Designing a minibinder against a Streptomyces ASCH domain protein

A phenylalanine on one of the target's helices gives this site its character: the starting binder gathers nonpolar side chains around its ring. The target is an ASCH domain-containing protein from Streptomyces, possibly just one domain of it, and the binder is a 63-residue helical miniprotein. All structures and outcomes here are computed, so take them as plausible but untested predictions.

Target: MKALTVHQPWADAIAYGGKRIENRSWTPPAAAVGSTILIHAGKTFDPTARFVITDWKALDNWPDARGAIIATAVLAGHHRADGCCAPWGDARGHHWQLTDVQPLTEPVPCRGAQRLWTPGVAVQAIRTA

Starting binder: NEEELEEVFEVLKGYSKKTLIKFALRIASKVLAALKSKGGDIEDPQVKQLMRNLIRMIRFVFN

Predicted complex (target, then binder):
């Protein structure tokens, strides 16, 4: 099962905030489309988040887990950005479409990596609510 | 919340000008996406708030 590392608070936005579009400059491998992926919250917090997420109460109440798998999602598809998928989609790049997002009951600590990567942790330790 | 942005600007002081320009461009991309989703309505409150945030970022980068 592959994982995708996402900076905070965007990882929490996926898990708890209804974000279903992830922005990337690259497309996923064809084999990953239709599969379940793990959402990994990286160690970095995006300093621009408060400029673009205006519901600061929601933002401040999210768990802000770092260096951990926090959710599962189905990578349902992707498309080139064309001014679509507001508010989460950027104007440029590629939009990855996520469905069936399920937060884990507890975060699973692990290091992240770039692109789609395979975690070294035991898969049976990953449980959804 | 203007105080929340002031705290963010303190963190941003640690970044290079090149990186800050990249951040400003990312915020601008969000403004354009919001404007398109609102049918080009420059008076929409969400568009206006994002525009104000972009202007503050630009002032920070170049002042």
């Amino acid at each position: 099962m592959k994982a995708l590392t996402v900076h905070q608070p965007w990882a929490d936005a996926i898990a708890y905030g209804g974000k279903r579009i992830e922005n990337r400059s690259w497309t996923p491998p064809a084999a990953a489309v239709g599969s379940t992926i793990l959402i990994h919250a990286g160690k970095t917090f995006d300093p621009t988040a408060r400029f673009v997420i205006t519901d600061w109460k929601a933002l401040d109440n999210w768990p802000d887990a770092r260096g951990a798998i926090i959710a599962t999602a189905v990578l349902a598809g992707h498309h080139r950005a064309d001014g679509c998928c507001a508010p989460w989609g950027d104007a440029r790049g590629h939009h990855w479409q996520l469905t069936d997002v399920q937060p884990l009951t507890e975060p699973v600590p692990c290091r992240g990596a770039q692109r789609l990567w395979t975690p070294g942790v035991a898969v049976q330790a990953i449980r959804t609510a | 919340n203007e105080e929340e942005l002031e705290e963010v600007f303190e963190v941003l002081k640690g970044y290079s000008k090149k990186t800050l320009i990249k951040f400003a461009l990312r915020i601008a991309s969000k403004v354009l996406a919001a404007l398109k989703s609102k049918g080009g309505d420059i008076e929409d409150p969400q568009v206006k708030q994002l525009m104000r945030n972009l202007i503050r970022m630009i002032r920070f980068v170049f002042n």

That phenylalanine is target F51, surrounded by the binder's L5, V8, F9, L12, I27, N53 and M57. The binder's first helix also meets target P47, R50 and W56, while its second reaches from D46 to the loop running from D82 to R92. Each trial modifies the best design so far.

The first trial pairs V8L with R26K. Binder V8 rests against target R50 and F51, and R26 makes a salt bridge to target D46 and a hydrogen bond to T48. In the presence of both, predicted binding is diminished, and they are dropped. No reliable placement emerges, so either leucine's bulk or the loss of arginine's forked head could be responsible.

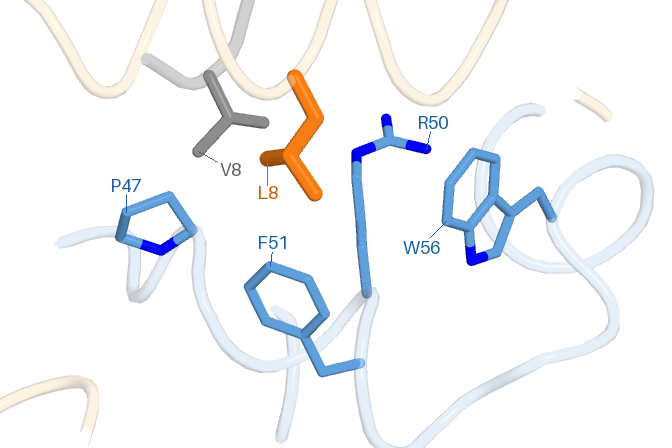
V8L near target P47, R50, F51 and W56, with the old side chain gray, the new one orange and target residues blue. Dashes in these pictures mark polar contacts in a single prediction; a bond that most other predictions lack is treated as absent in the text.

Next come L12V and K36R. Binder L12 touches target P47 and F51, while K36 lies against G83 and hydrogen-bonds to the D82 backbone. With these in place, the modelled target is engaged less well, and neither is kept. The binding geometry is uncertain, though valine may be too short to stand in for leucine.

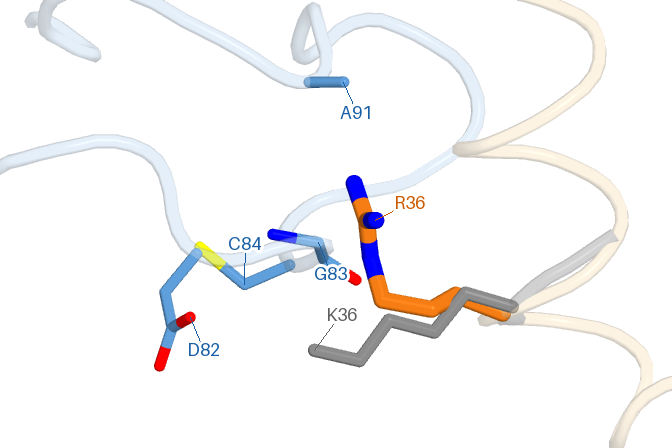
K36R, overlaid on the earlier pose, near target D82, G83 and C84.

F23L shrinks a binder side chain that contacts target P47 and T48. It appears beneficial to predicted binding and is carried forward. Leucine keeps T48 and trades P47 for F51, while binder R26 gains a salt bridge to target D90 and binder L12 and Y15 leave P47. The smaller residue may let the second helix seat more comfortably.

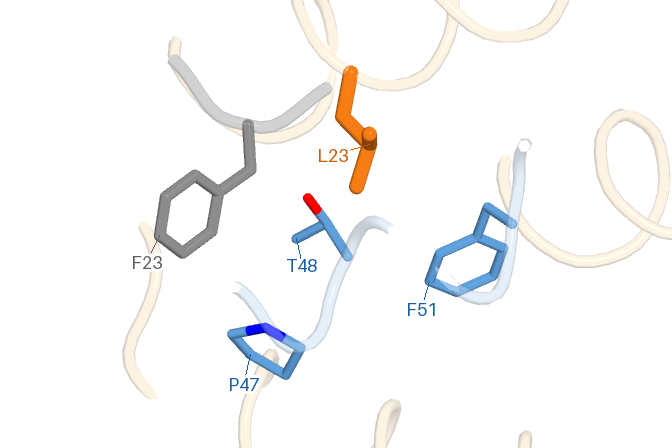
F23L beside target P47, T48 and F51.

E4V and L5A follow. Binder E4 forms a salt bridge with target R50 but sits near the like-charged D60, and L5 touches R50, F51 and W56. The pair probably impairs binding in the model and is set aside. The binder shifts, with V4 against R50 and W56 and A5 only grazing F51. Escaping D60 seems not to repay the lost salt bridge and nonpolar surface.

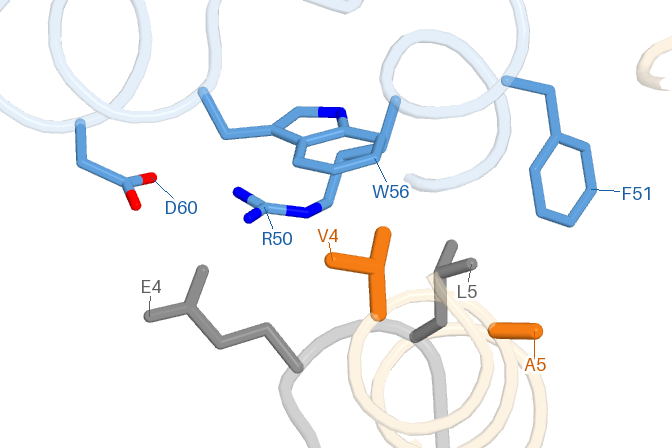
E4V and L5A near target R50, F51, W56 and D60.

L5F alone puts a ring where the binder's leucine meets target R50, F51 and W56. Predicted affinity worsens sharply, so leucine stays. Aromatic neighbours might be expected to welcome phenylalanine, but without a dependable complex the contacts offer no explanation.

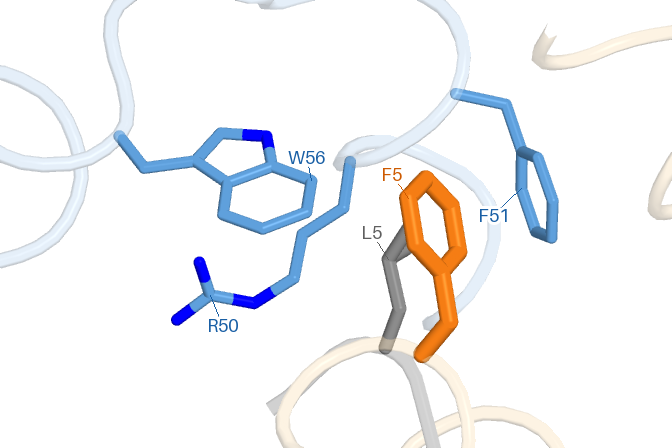
L5F beside target R50, F51 and W56.

E4W replaces the binder glutamate paired with target R50. In its presence, computed binding appears greatly diminished, and it is discarded. The model cannot place this binder with confidence; losing the charge and adding a bulky ring could both contribute.

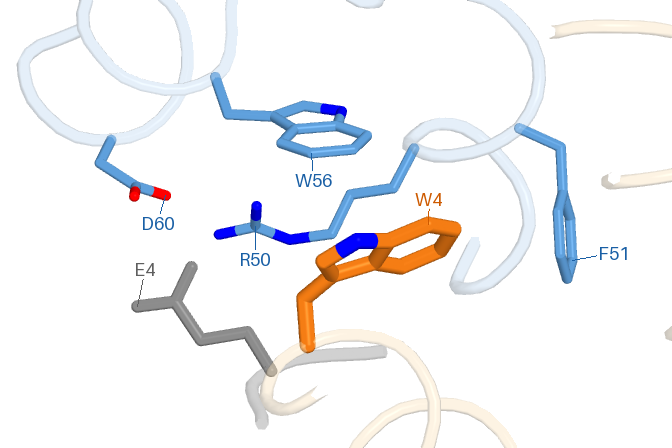
E4W near target R50, W56 and D60.

R26K now comes with Q49V. At this stage binder R26 lies against target W10 and pairs with D90, and Q49 touches T54 and W56. With both in place, predicted engagement is much poorer, and neither is retained. K26 merely brushes D46, and V49 hardly reaches T54. Lysine apparently fails to reproduce arginine's contacts despite sharing its charge, although the valine may share the blame.

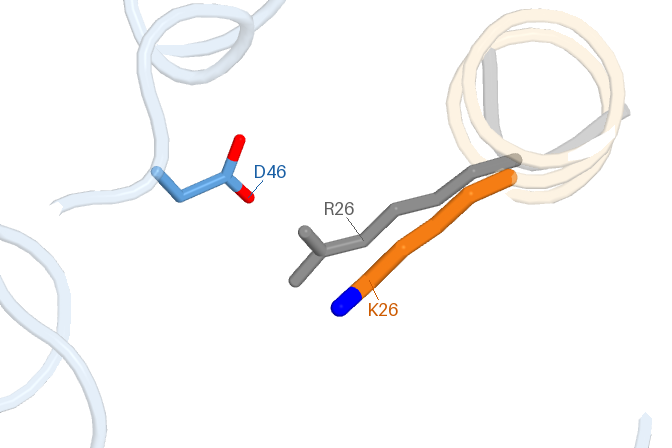
R26K near target D46, with the old binder overlaid on the new pose.

R26H and Q46H alter that same binder arginine, the partner of target W10 and D90, and a glutamine that skims T54. They appear strongly detrimental to modelled binding and are dropped. No trustworthy pose results, but histidine, shorter and mostly neutral, seems a poor substitute in the salt bridge.

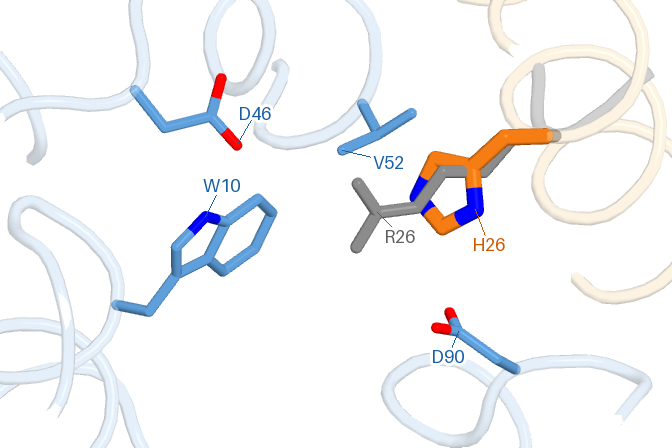
R26H, overlaid on the earlier pose, near target W10, D46 and D90.

E4Y and L12H change the binder's partner for target R50 and a leucine touching F51. Together they probably impair binding severely, by the model's estimate, and are not kept. The geometry is unresolved. Removing a salt bridge and putting a polar ring beside F51 are both plausible costs.

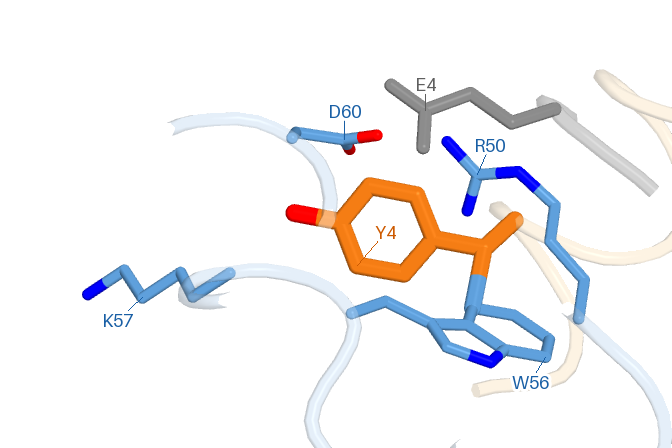
E4Y near target R50, W56 and D60.

The next trial combines L5F with K30F. Binder L5 contacts target R50, F51 and W56, and K30 lies along V52 and P87, hydrogen-bonding to the P87 backbone. Predicted affinity improves, and both are carried forward. F5 keeps leucine's partners, while F30 gives up the hydrogen bond and adds W88. Since L5F alone fared badly on the same background, K30F makes the difference, probably because its ring suits this nonpolar patch.

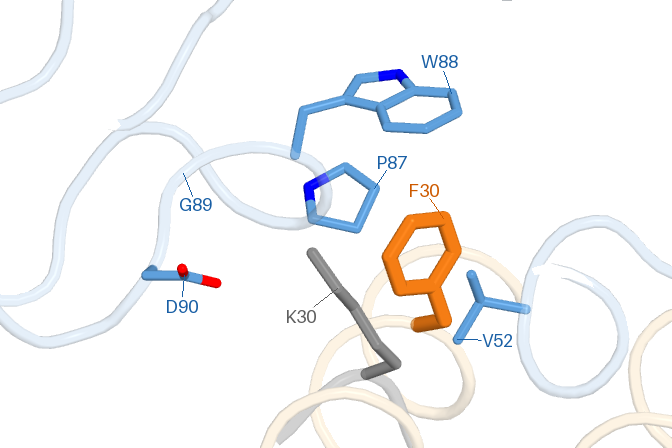
K30F beside target V52, P87 and W88.

F5I and E6K come next. Binder F5 touches target R50, F51 and W56, whereas E6 has no stable partner on the target. In their presence, predicted binding falls steeply, and both are discarded. The binder shifts; I5 keeps F51 and W56 but loses R50, and K6 finds no partner either. Losing the ring is the more direct explanation, though the charge reversal could act indirectly.

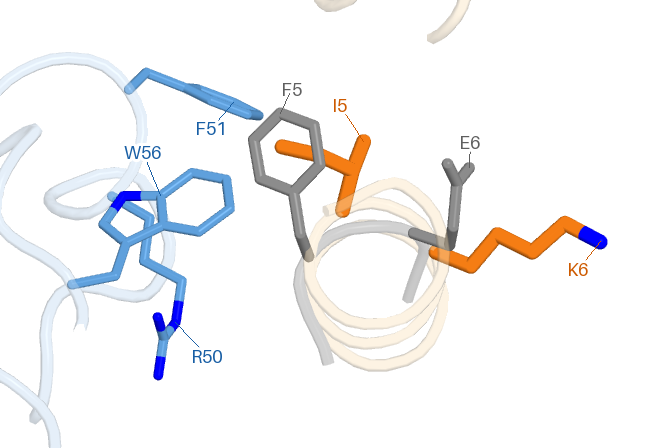
F5I and E6K, with target R50, F51 and W56.

L12D and F30W replace a binder leucine against target F51 and the ring against V52, P87 and W88. With these in place, the modelled target is engaged far less well, so neither stays. There is no credible pose to inspect. A carboxylate beside F51 is likely costly, which leaves tryptophan at position 30 hard to judge.

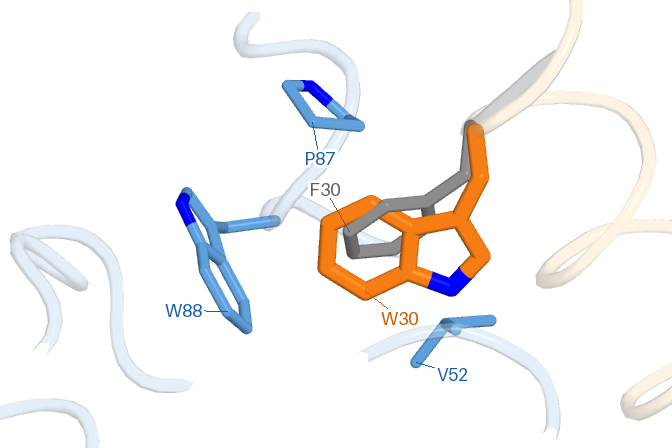
F30W, overlaid on the earlier pose, near target V52, P87 and W88.

F5W and Y15F alter the binder ring touching target R50, F51 and W56 and a loop tyrosine touching T48. The pair appears beneficial to computed binding and is carried forward. The binder settles differently, with W5 against F51 and W56, F15 against P47, and L12 regaining P47. Broader nonpolar contact may outweigh the lost salt bridges from binder E4 to target R50 and from R26 to D90, but neither substitution can be credited alone.

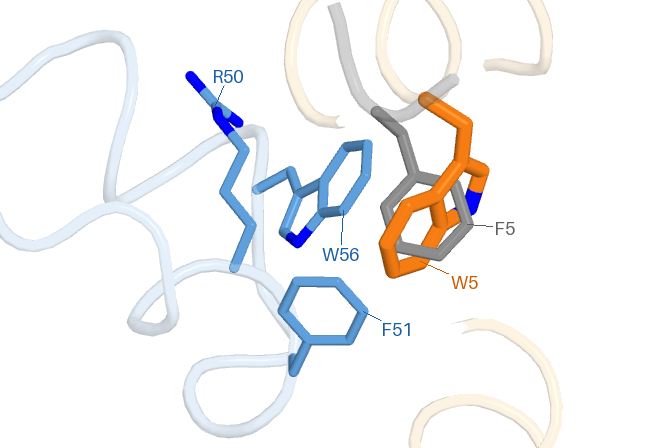
F5W beside target R50, F51 and W56.

A33K and A34G change two binder alanines, the first against target D90 and the second just reaching A86. The model suggests they badly impair binding, and they are dropped. It yields no reliable arrangement. Lysine might crowd the target loop despite the nearby aspartate, and glycine might loosen the binder's helix.

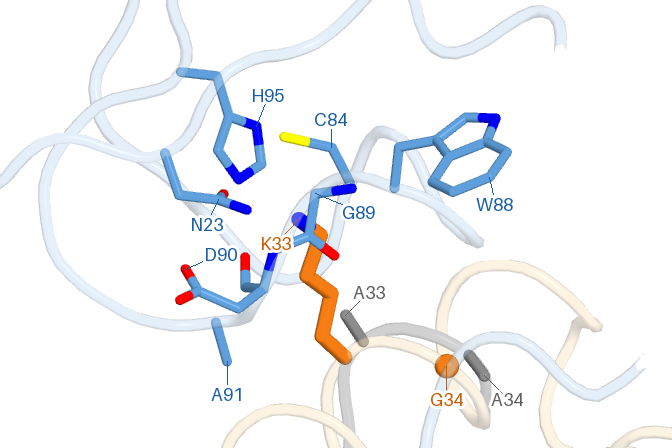
A33K and A34G, overlaid on the earlier pose, near target W88, G89, D90 and A91.

F30S and L32I follow. Binder F30 now covers target V52, W88, G89 and D90, and L32 touches A91. Predicted affinity worsens greatly, and neither is kept. S30 scarcely reaches V52, and I32 has no lasting contact. Both loosen their hold on the target loop, a likely reason for the decline.

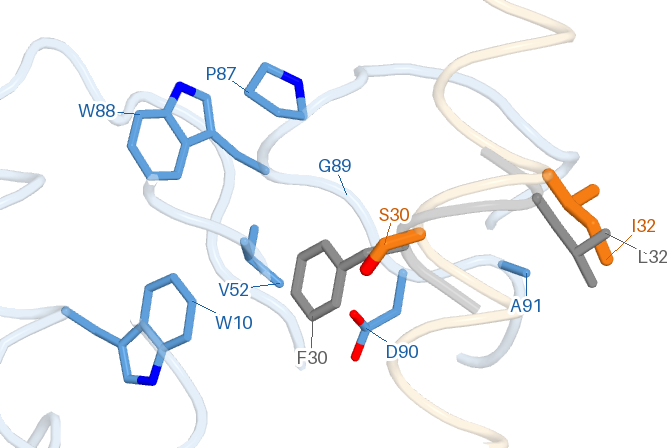
F30S and L32I near target V52, W88, G89, D90 and A91.

W5I alone replaces the binder indole lying against target F51 and W56. In its presence, modelled binding appears much diminished, so tryptophan stays. Isoleucine touches the same residues, and binder E4 even regains its salt bridge to target R50, but L12 leaves F51 and L50 leaves V52. The smaller side chain perhaps covers the aromatic patch less well in this pose.

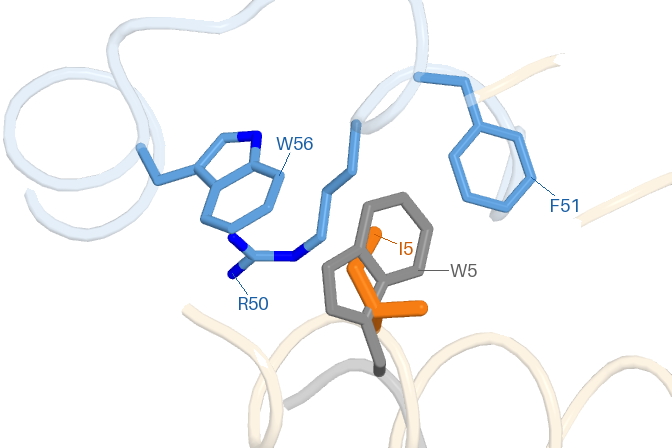
W5I beside target R50, F51 and W56.

W5Y and S37R change that same binder tryptophan, against target F51 and W56, and a serine in slight contact with G83 and A86. With both in place, predicted engagement is far poorer, and they are discarded. Y5 keeps both partners and R37 finds no steady one, while the binder shifts and its L12 and F15 leave target P47. That shift may be the cost, but either substitution could cause it.

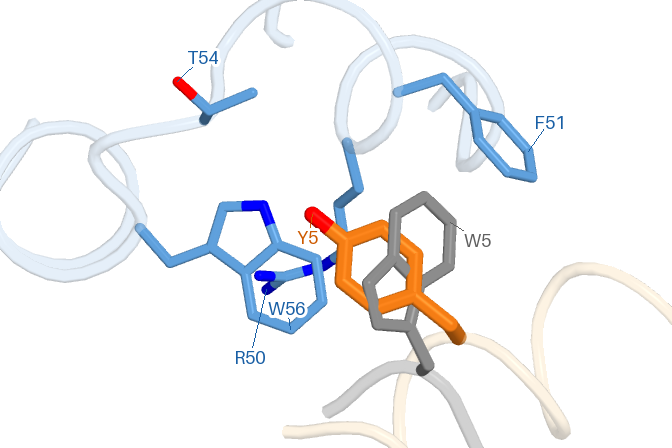
W5Y near target R50, F51, T54 and W56.

The best design overall carries L5W, Y15F, F23L and K30F. It is predicted to bind far better than the starting binder, with a confidently modelled interface.

Final binder: NEEEWEEVFEVLKGFSKKTLIKLALRIASFVLAALKSKGGDIEDPQVKQLMRNLIRMIRFVFN

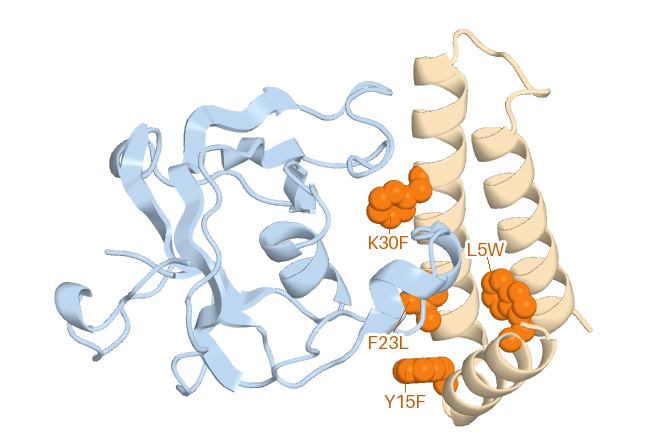
The final complex, with the target pale blue, the binder pale orange and side chains that differ from the start as orange spheres.

The predictions favor a nonpolar surround for target F51, supplied by binder W5, V8, F9, L12, I27 and M57, with N53 hydrogen-bonding to its backbone. They favor tryptophan at binder position 5 against target F51 and W56, in company with F15 against P47, though a ring at 5 helps only in some combinations. Position 23, beside target T48, does better with leucine than phenylalanine, and position 30 suits phenylalanine against V52 and the W88 loop. The favored design keeps binder R26 and K36 paired with target D46 and D82, along with E4 and a small A33 against D90.

The predictions argue against tryptophan at binder position 4 and isoleucine at 5. More tentatively, because these came in pairs, they discourage replacing R26, shortening L12 or making it polar, stripping the ring from position 30, and putting lysine and glycine at 33 and 34.